# Mutating a minibinder against a bacterial nucleotidyl transferase domain

The surface this binder covers is a patch of aromatic side chains, carried by a strand and a helix and bordered by charged residues. It belongs to a bacterial polymerase nucleotidyl transferase domain-containing protein, and the 66-residue minibinder meets it mainly with its second and third helices.

Target sequence: MIPPFDSDGHLPPGLHLSDWIEFHERFCIFTHSDCRLQLCHQIERMIEEARASNIVERLIFGGSFVTSKSEPNDFDCVIVLSPGIDYERLQPFQRWVADTREASRRYRGDVFVARANQETLSIYLDFFARNRDGKQVGLIEVTI

Starting binder: DEEIVEELIRRVEEELREDSPRYDSVRRIFRKILRRYRANPSEVNIRDNAEHLSRILDALRKMRAQ

This is the structural model for those sequences.
């Protein structure tokens, strides 16, 4: 469940669990932003393809997209891959969400790919848990 | 201090000189850290950036050792 924004337009600190319907209502429907609608079309496609891939464990969103900012430039997402994946045998549709360059190009976002239980996951999440002013802010995990 | 951050930047840049797909996500986060550091070099940001850069450097060295 996504908490209300604070007085600065940010999520309270923590990792907040959401489904797509709640995420879409909060971040995609702005009366002043065609930009968000276009970004959300790409995010929805990414979520659907991550589900279909059967190799994605978590999807975690941060950055200005998950704030009250009316026209963010892009979205930021960490794709967390399931353990035990044979990377040499991935199908093309799985590579869409497993390859950082492919995912970023395909969905036109800042996409980061991490493996579960790797230090890089915590590095990415800790970076997004603070904004450019050093304030602790919240992240959204969209259920798969 | 800023000298520590600048030295860490140089060391991360050296580890990332190889254009390998395995570094792509770390390279992207590194670029975001650089952008943040250069736009707003406060004392709080300097300490936070040095911590992030040090962790990135350690992670890159582990990837190379594999």
């Amino acid at each position: 469940m996504i908490p209300p924004f604070d007085s600065d337009g940010h999520l309270p600190p923590g990792l907040h669990l959401s489904d797509w319907i709640e995420f879409h209502e909060r971040f995609c429907i702005f009366t002043h932003s065609d930009c968000r609608l276009q970004l959300c079309h790409q995010i929805e496609r990414m979520i659907e393809e991550a589900r279909a891939s059967n190799i994605v464990e978590r999807l975690i969103f941060g950055g200005s997209f998950v704030t009250s900012k009316s026209e963010p430039n892009d979205f930021d997402c960490v794709i967390v891959l399931s353990p035990g994946i044979d990377y040499e045998r991935l199908q093309p549709f799985q590579r869409w969400v497993a390859d950082t360059r492919e995912a970023s190009r395909r969905y036109r976002g800042d996409v980061f790919v991490a493996r579960a239980n790797q230090e890089t996951l915590s590095i990415y999440l800790d970076f997004f848990a603070r904004n450019r002013d050093g304030k602790q802010v919240g992240l959204i995990e969209v259920t798969i | 201090d800023e000298e520590i951050v600048e030295e860490l930047i140089r060391r991360v840049e050296e580890e990332l000189r190889e254009d390998s797909p395995r570094y792509d996500s770390v390279r992207r986060i590194f670029r975001k850290i650089l952008r943040r550091y250069r736009a707003n070099p406060s004392e709080v940001n300097i300490r936070d950036n040095a911590e992030h850069l040090s962790r990135i450097l350690d992670a890159l060295r582990k990837m190379r050792a594999q």

Every statement about binding here comes from a prediction, with structures and outcomes alike computed rather than measured. Each mutant is made from the reference, the best design so far, and compared with it. Below, residues numbered up to 66 are the binder's, and higher numbers are the target's.

## I29M

Q: Binder I29, in helix 2, rests against the target's aromatic F112, Y124, F127 and F128. What does methionine do here?

A: The modelled interface improves, and I29M enters the reference. M29 touches the same rings, so its flexible chain may simply fit them better. Nearby, binder S25 trades a hydrogen bond with T100 for one with Y124.

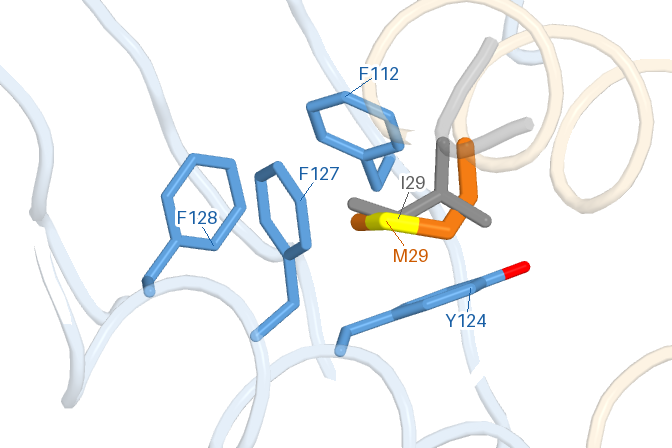
I29M with target F112, Y124, F127 and F128, showing the old side chain in gray, the new in orange and target residues in blue. Dashes in these pictures mark polar contacts in a single prediction; the text goes by what most predictions agree on, which may be fewer bonds.

## D24W, S25Y and K32M

Q: In helix 2, D24 pairs with target R101, S25 hydrogen-bonds to Y124 and the V113 backbone, and K32 forms salt bridges with D76 and D110. How do two aromatics and a methionine fare?

A: Predicted affinity falls sharply. The binder has no reliable placement; crowding at position 25 or lost charge at 32 could be responsible.

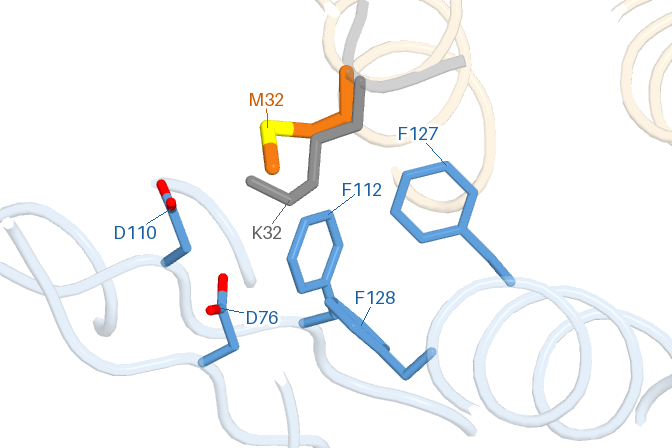
K32M with target D76, D110, F112, F127 and F128.

## D24Q, K32R and N40Y

Q: D24 and K32 make their salt bridges, while loop residue N40 hydrogen-bonds to the target's R132 backbone. What follows from glutamine, arginine and tyrosine?

A: The modelled interface holds level, and the reference stays. Q24 grazes D99, Y40 bonds to R132, and R32 lies against F112 and F127 without the salt bridges. Keeping a long, positive side chain may suffice.

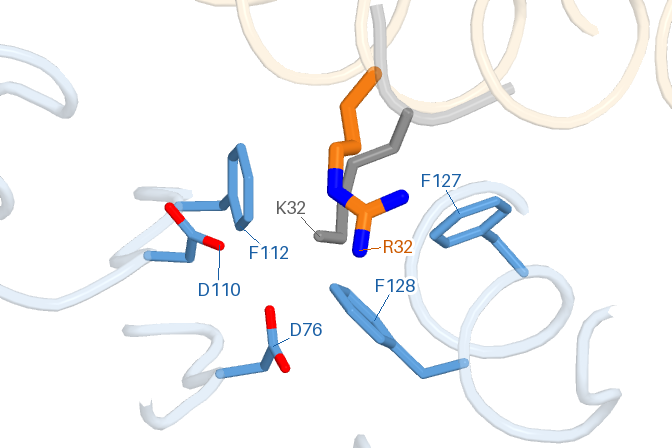
K32R with target D76, D110, F112, F127 and F128.

## K32D

Q: K32 stretches across target F112, F127 and F128 to reach D76 and D110. What if it alone becomes aspartate?

A: The modelled interface deteriorates severely. The binder sits differently, and D32 has no stable contact. A short acid probably loses the packing and is repelled by the target's aspartates.

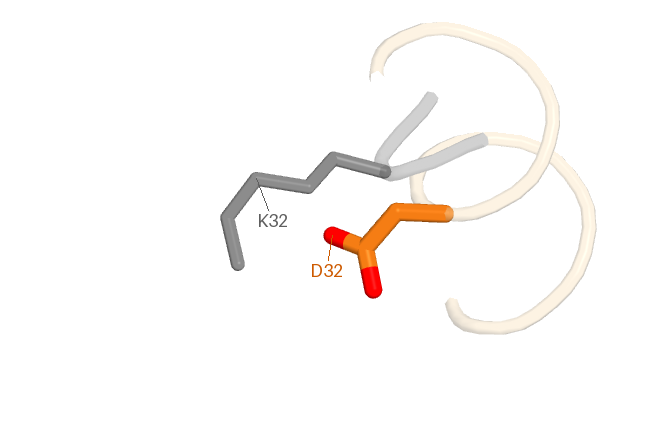
K32D, with the old binder overlaid on the new pose and no target residue near enough to draw.

## D48Q, H52K and R55S

Q: In helix 3, D48 pairs with target R130, H52 leans on F127, and R55 engages S122, I123 and D126. What comes of replacing all three?

A: Predicted affinity hardly moves. Q48 and K52 only brush their partners, and S55 keeps just I123, suggesting that these salt bridges are dispensable.

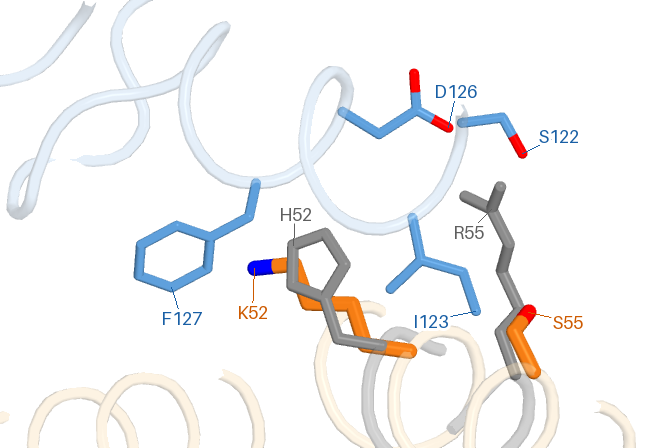
R55S and H52K with target S122, I123, D126 and F127.

## D24R

Q: D24 forms a salt bridge with target R101. What does reversing its charge do?

A: There is little change in predicted affinity. R24 sits near the like-charged R101 but pairs with D99, so this mixed edge seems to offer either charge a partner.

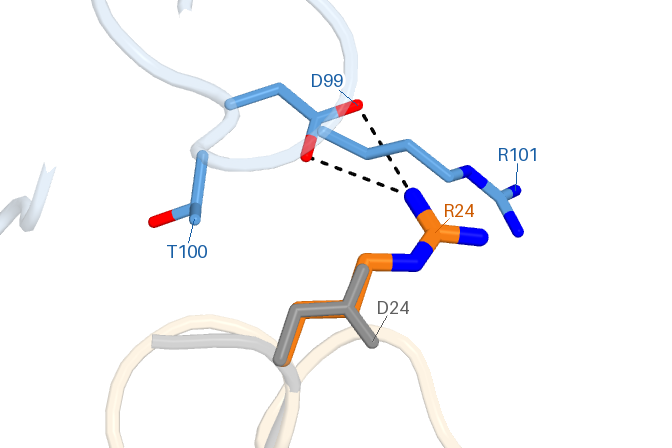
D24R with target D99, T100 and R101.

## S25D, R36A and R55M

Q: S25 bonds to target V113 and Y124, helix 2's R36 lies along F127 and the R130–R132 loop, and R55 pairs with D126. How does this mutant compare?

A: A large fall in predicted affinity results, with no dependable pose. Burying an acid at position 25 may be costly, though no mutation is isolated.

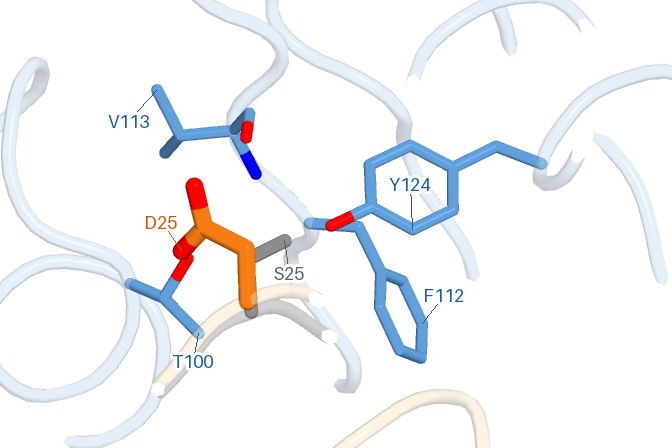
S25D with target T100, F112, V113 and Y124.

## N45I

Q: N45, in helix 3, hydrogen-bonds to the target's R132 backbone. What happens with isoleucine?

A: The modelled interface is about as good as before. I45 merely skims the N131–G134 loop, so the lost bond probably contributes little.

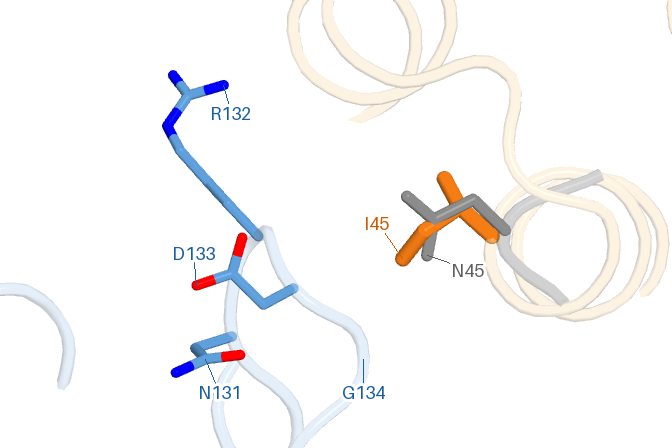
N45I with target N131, R132, D133 and G134.

## D24A, M29F and K32Q

Q: D24 meets target R101, M29 the aromatic patch, and K32 the acids D76 and D110. What do alanine, phenylalanine and glutamine bring?

A: The modelled interface deteriorates greatly, leaving the binder's position uncertain. A rigid ring at 29 and lost charge at 32 are both plausible causes.

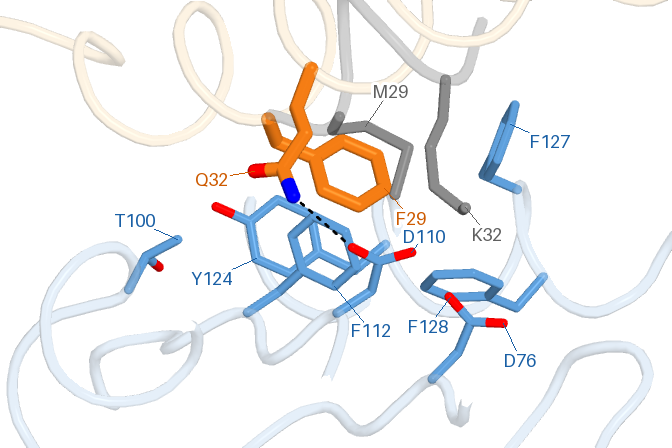
M29F and K32Q with target D76, D110, F112, Y124, F127 and F128.

## D24Y, K32E and R55M

Q: D24 pairs with target R101, K32 with D76 and D110, and R55 with D126. What if all three charges change?

A: Predicted affinity drops steeply, and no trustworthy pose emerges. Given K32D, the acid at position 32 is the likeliest cause.

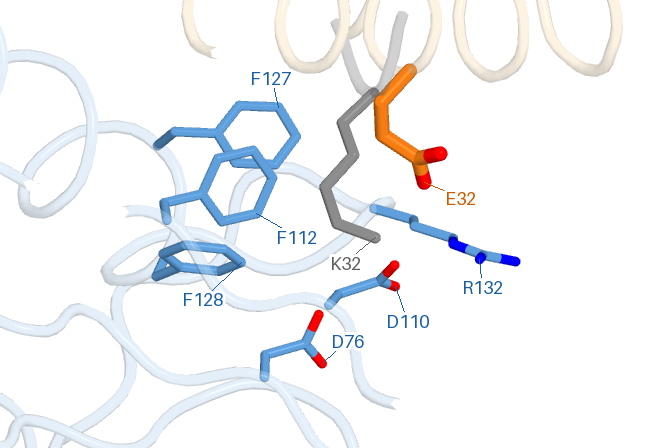
K32E with target D76, D110, F112, F127, F128 and R132.

## R28A, R36S and R55W

Q: Helix 2's R28 pairs with target D110, R36 lines the R130–R132 loop, and R55 pairs with D126. How does the binder fare without these arginines?

A: Predicted affinity stays much the same. A28 still touches F112, S36 touches F127, and W55 rests on I123 and D126. Binder R35 picks up a salt bridge to D110, perhaps compensating.

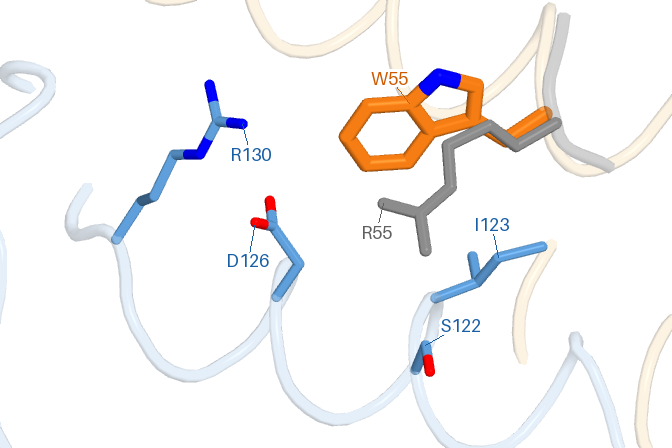
R55W with target S122, I123, D126 and R130.

## R28T

Q: Besides pairing with target D110, R28 lies against F112. What does threonine alone do?

A: It leaves the modelled interface roughly level. T28 keeps the F112 contact without the salt bridge, possibly because binder K32 already answers D110's charge.

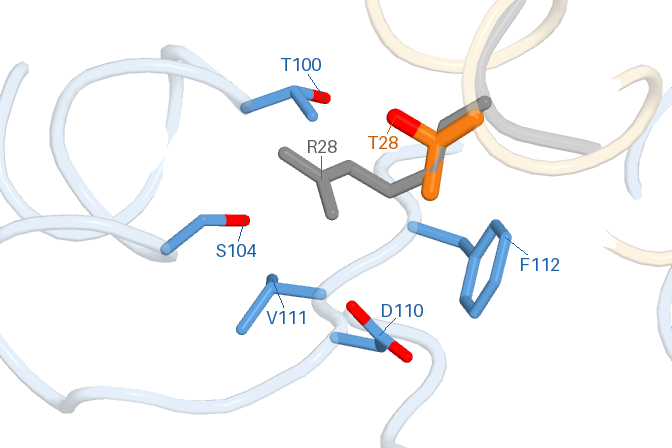
R28T with target T100, S104, D110, V111 and F112.

## N45K

Q: N45 bonds to the backbone of target R132. What difference does lysine make?

A: Very little, in predicted affinity. K45 keeps that bond and adds a salt bridge to D133, but binder N40 loses its bond to R132, which may offset the gain.

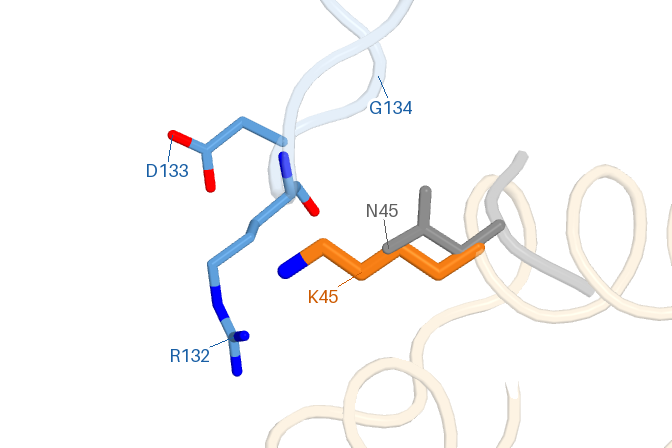
N45K with target R132, D133 and G134.

## V26K, M29L and R36I

Q: In helix 2, V26's backbone bonds to target Y124, M29 sits among the aromatics, and R36 lines the R130–R132 loop. What is the effect of changing them together?

A: The modelled interface becomes far worse. With no credible pose, contacts cannot explain why, though leucine's branched shape may suit the patch poorly.

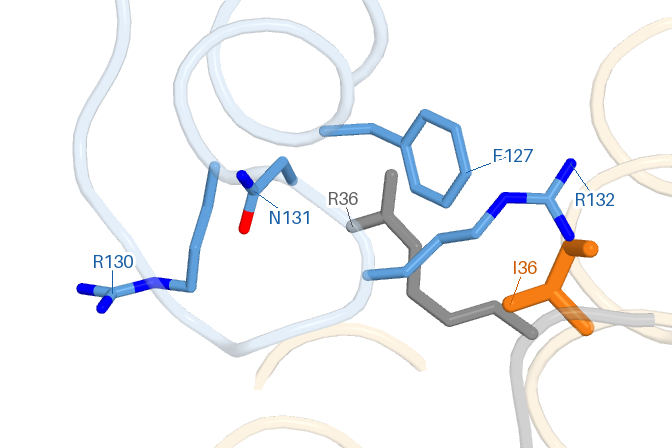
R36I, with the mutant overlaid on the reference pose beside target F127, R130, N131 and R132.

## V26I

Q: V26 reaches target Y124 through its own backbone. What does a slightly larger side chain do?

A: Predicted affinity is essentially unchanged. I26 keeps the hydrogen bond, as expected for a contact made by the main chain.

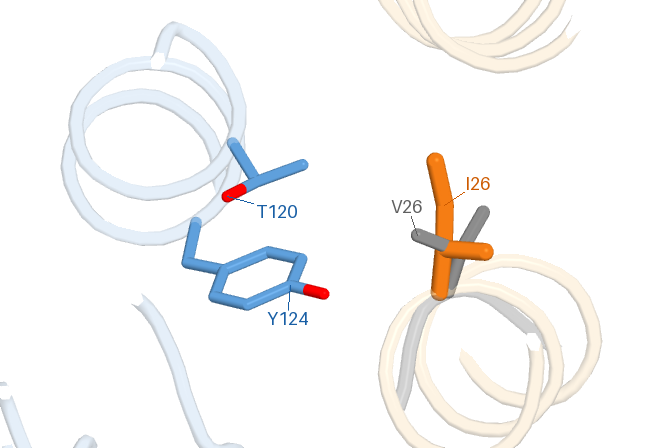
V26I with target T120 and Y124.

## K62F

Q: K62, late in helix 3, forms a salt bridge with target E119. How does phenylalanine compare?

A: The modelled interface neither improves nor deteriorates appreciably. F62 finds no lasting partner, suggesting that this peripheral salt bridge adds little.

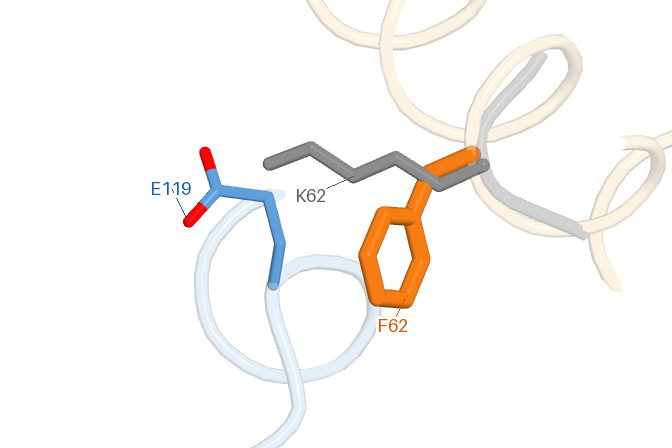
K62F with target E119.

## S25F, K32L and R36P

Q: S25 bonds to target V113 and Y124, K32 pairs with D76 and D110, and R36 bonds to the R130 backbone. What happens when all become nonpolar?

A: Predicted affinity plunges, and the binder cannot be placed reliably. These side chains cannot make the old polar contacts, and proline may also distort helix 2.

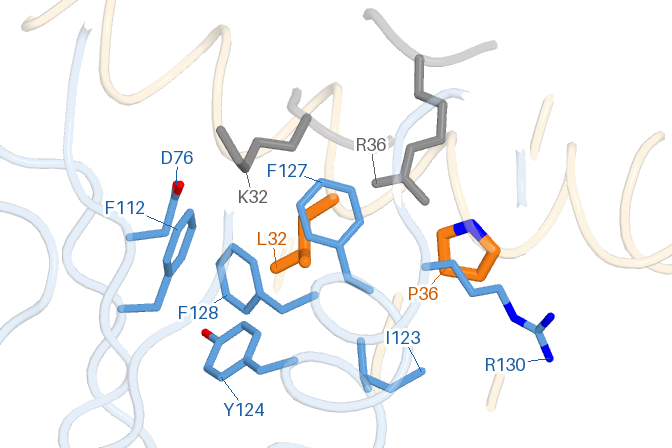
K32L and R36P with target D76, F112, I123, Y124, F127, F128 and R130.

## P41R, N45T and H52L

Q: Loop residue P41 has no regular target contact, N45 bonds to the R132 backbone, and H52 leans on F127. What do arginine, threonine and leucine yield?

A: Predicted affinity rises, and all three mutations join the reference. R41 has no regular contact either, T45 skims R132–G134, and L52 rests on F127. Leucine may suit that hydrophobic ring better, but its contribution is not isolated.

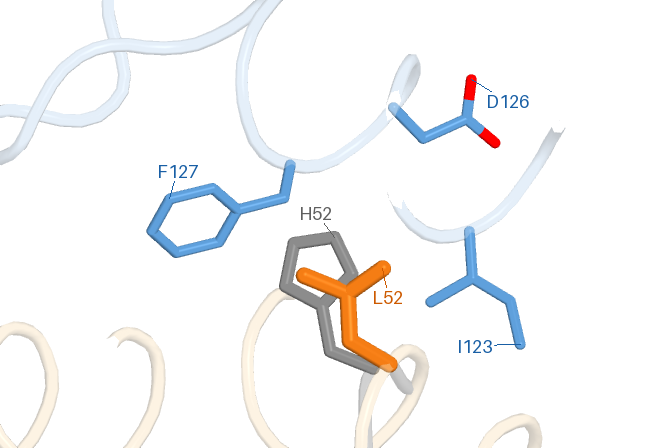
H52L with target I123, D126 and F127.

## M29K

Q: M29 nestles against target F112, Y124, F127 and F128. What does lysine, also long and unbranched, do there?

A: The modelled interface deteriorates drastically, with no convincing pose. Burying a charge among these rings is probably too costly.

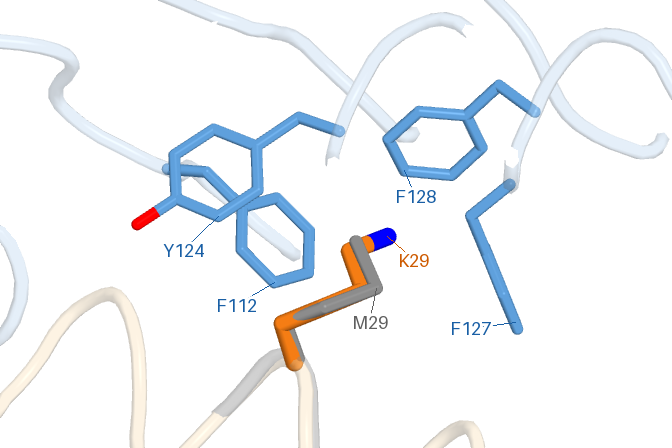
M29K with target F112, Y124, F127 and F128.

## What this target wants

The best design carries I29M, P41R, N45T and H52L. Its interface is confidently predicted and far better than the modelled starting one.

Final binder: DEEIVEELIRRVEEELREDSPRYDSVRRMFRKILRRYRANRSEVTIRDNAELLSRILDALRKMRAQ

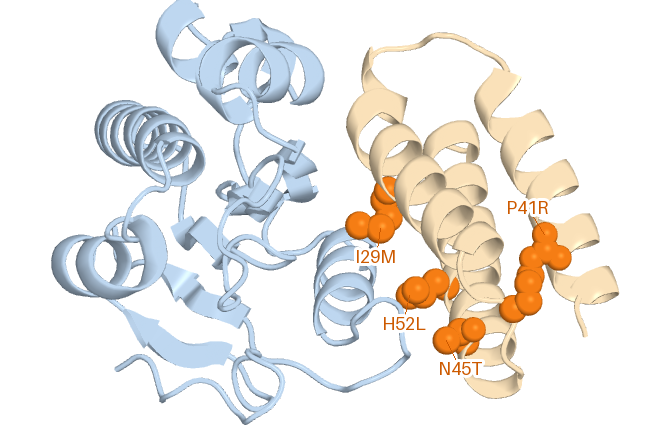
The final complex, with the target pale blue, the binder pale orange and side chains that differ from the start as orange spheres.

The predictions favor an interface centered on binder helix 2. Position 29 needs a hydrophobic side chain against the target's aromatic patch, with methionine preferred to isoleucine. Position 32 needs a long, positive one near target D76 and D110: lysine serves, and arginine is tolerated in a combined mutant. Serine at 25 appears worth keeping, although it is only ever replaced alongside other residues. Leucine at 52, against target F127, is favored in company with R41 and T45.

Binder positions 24, 28, 45, 55 and 62 accept substitutions with little predicted effect, even when polar contacts disappear. The clearest things to avoid are lysine at 29 and an acid at 32. On the weaker evidence of combined mutants, the predictions also disfavor neutral residues at 32, phenylalanine or leucine at 29, bulky or acidic residues at 25, and proline within helix 2.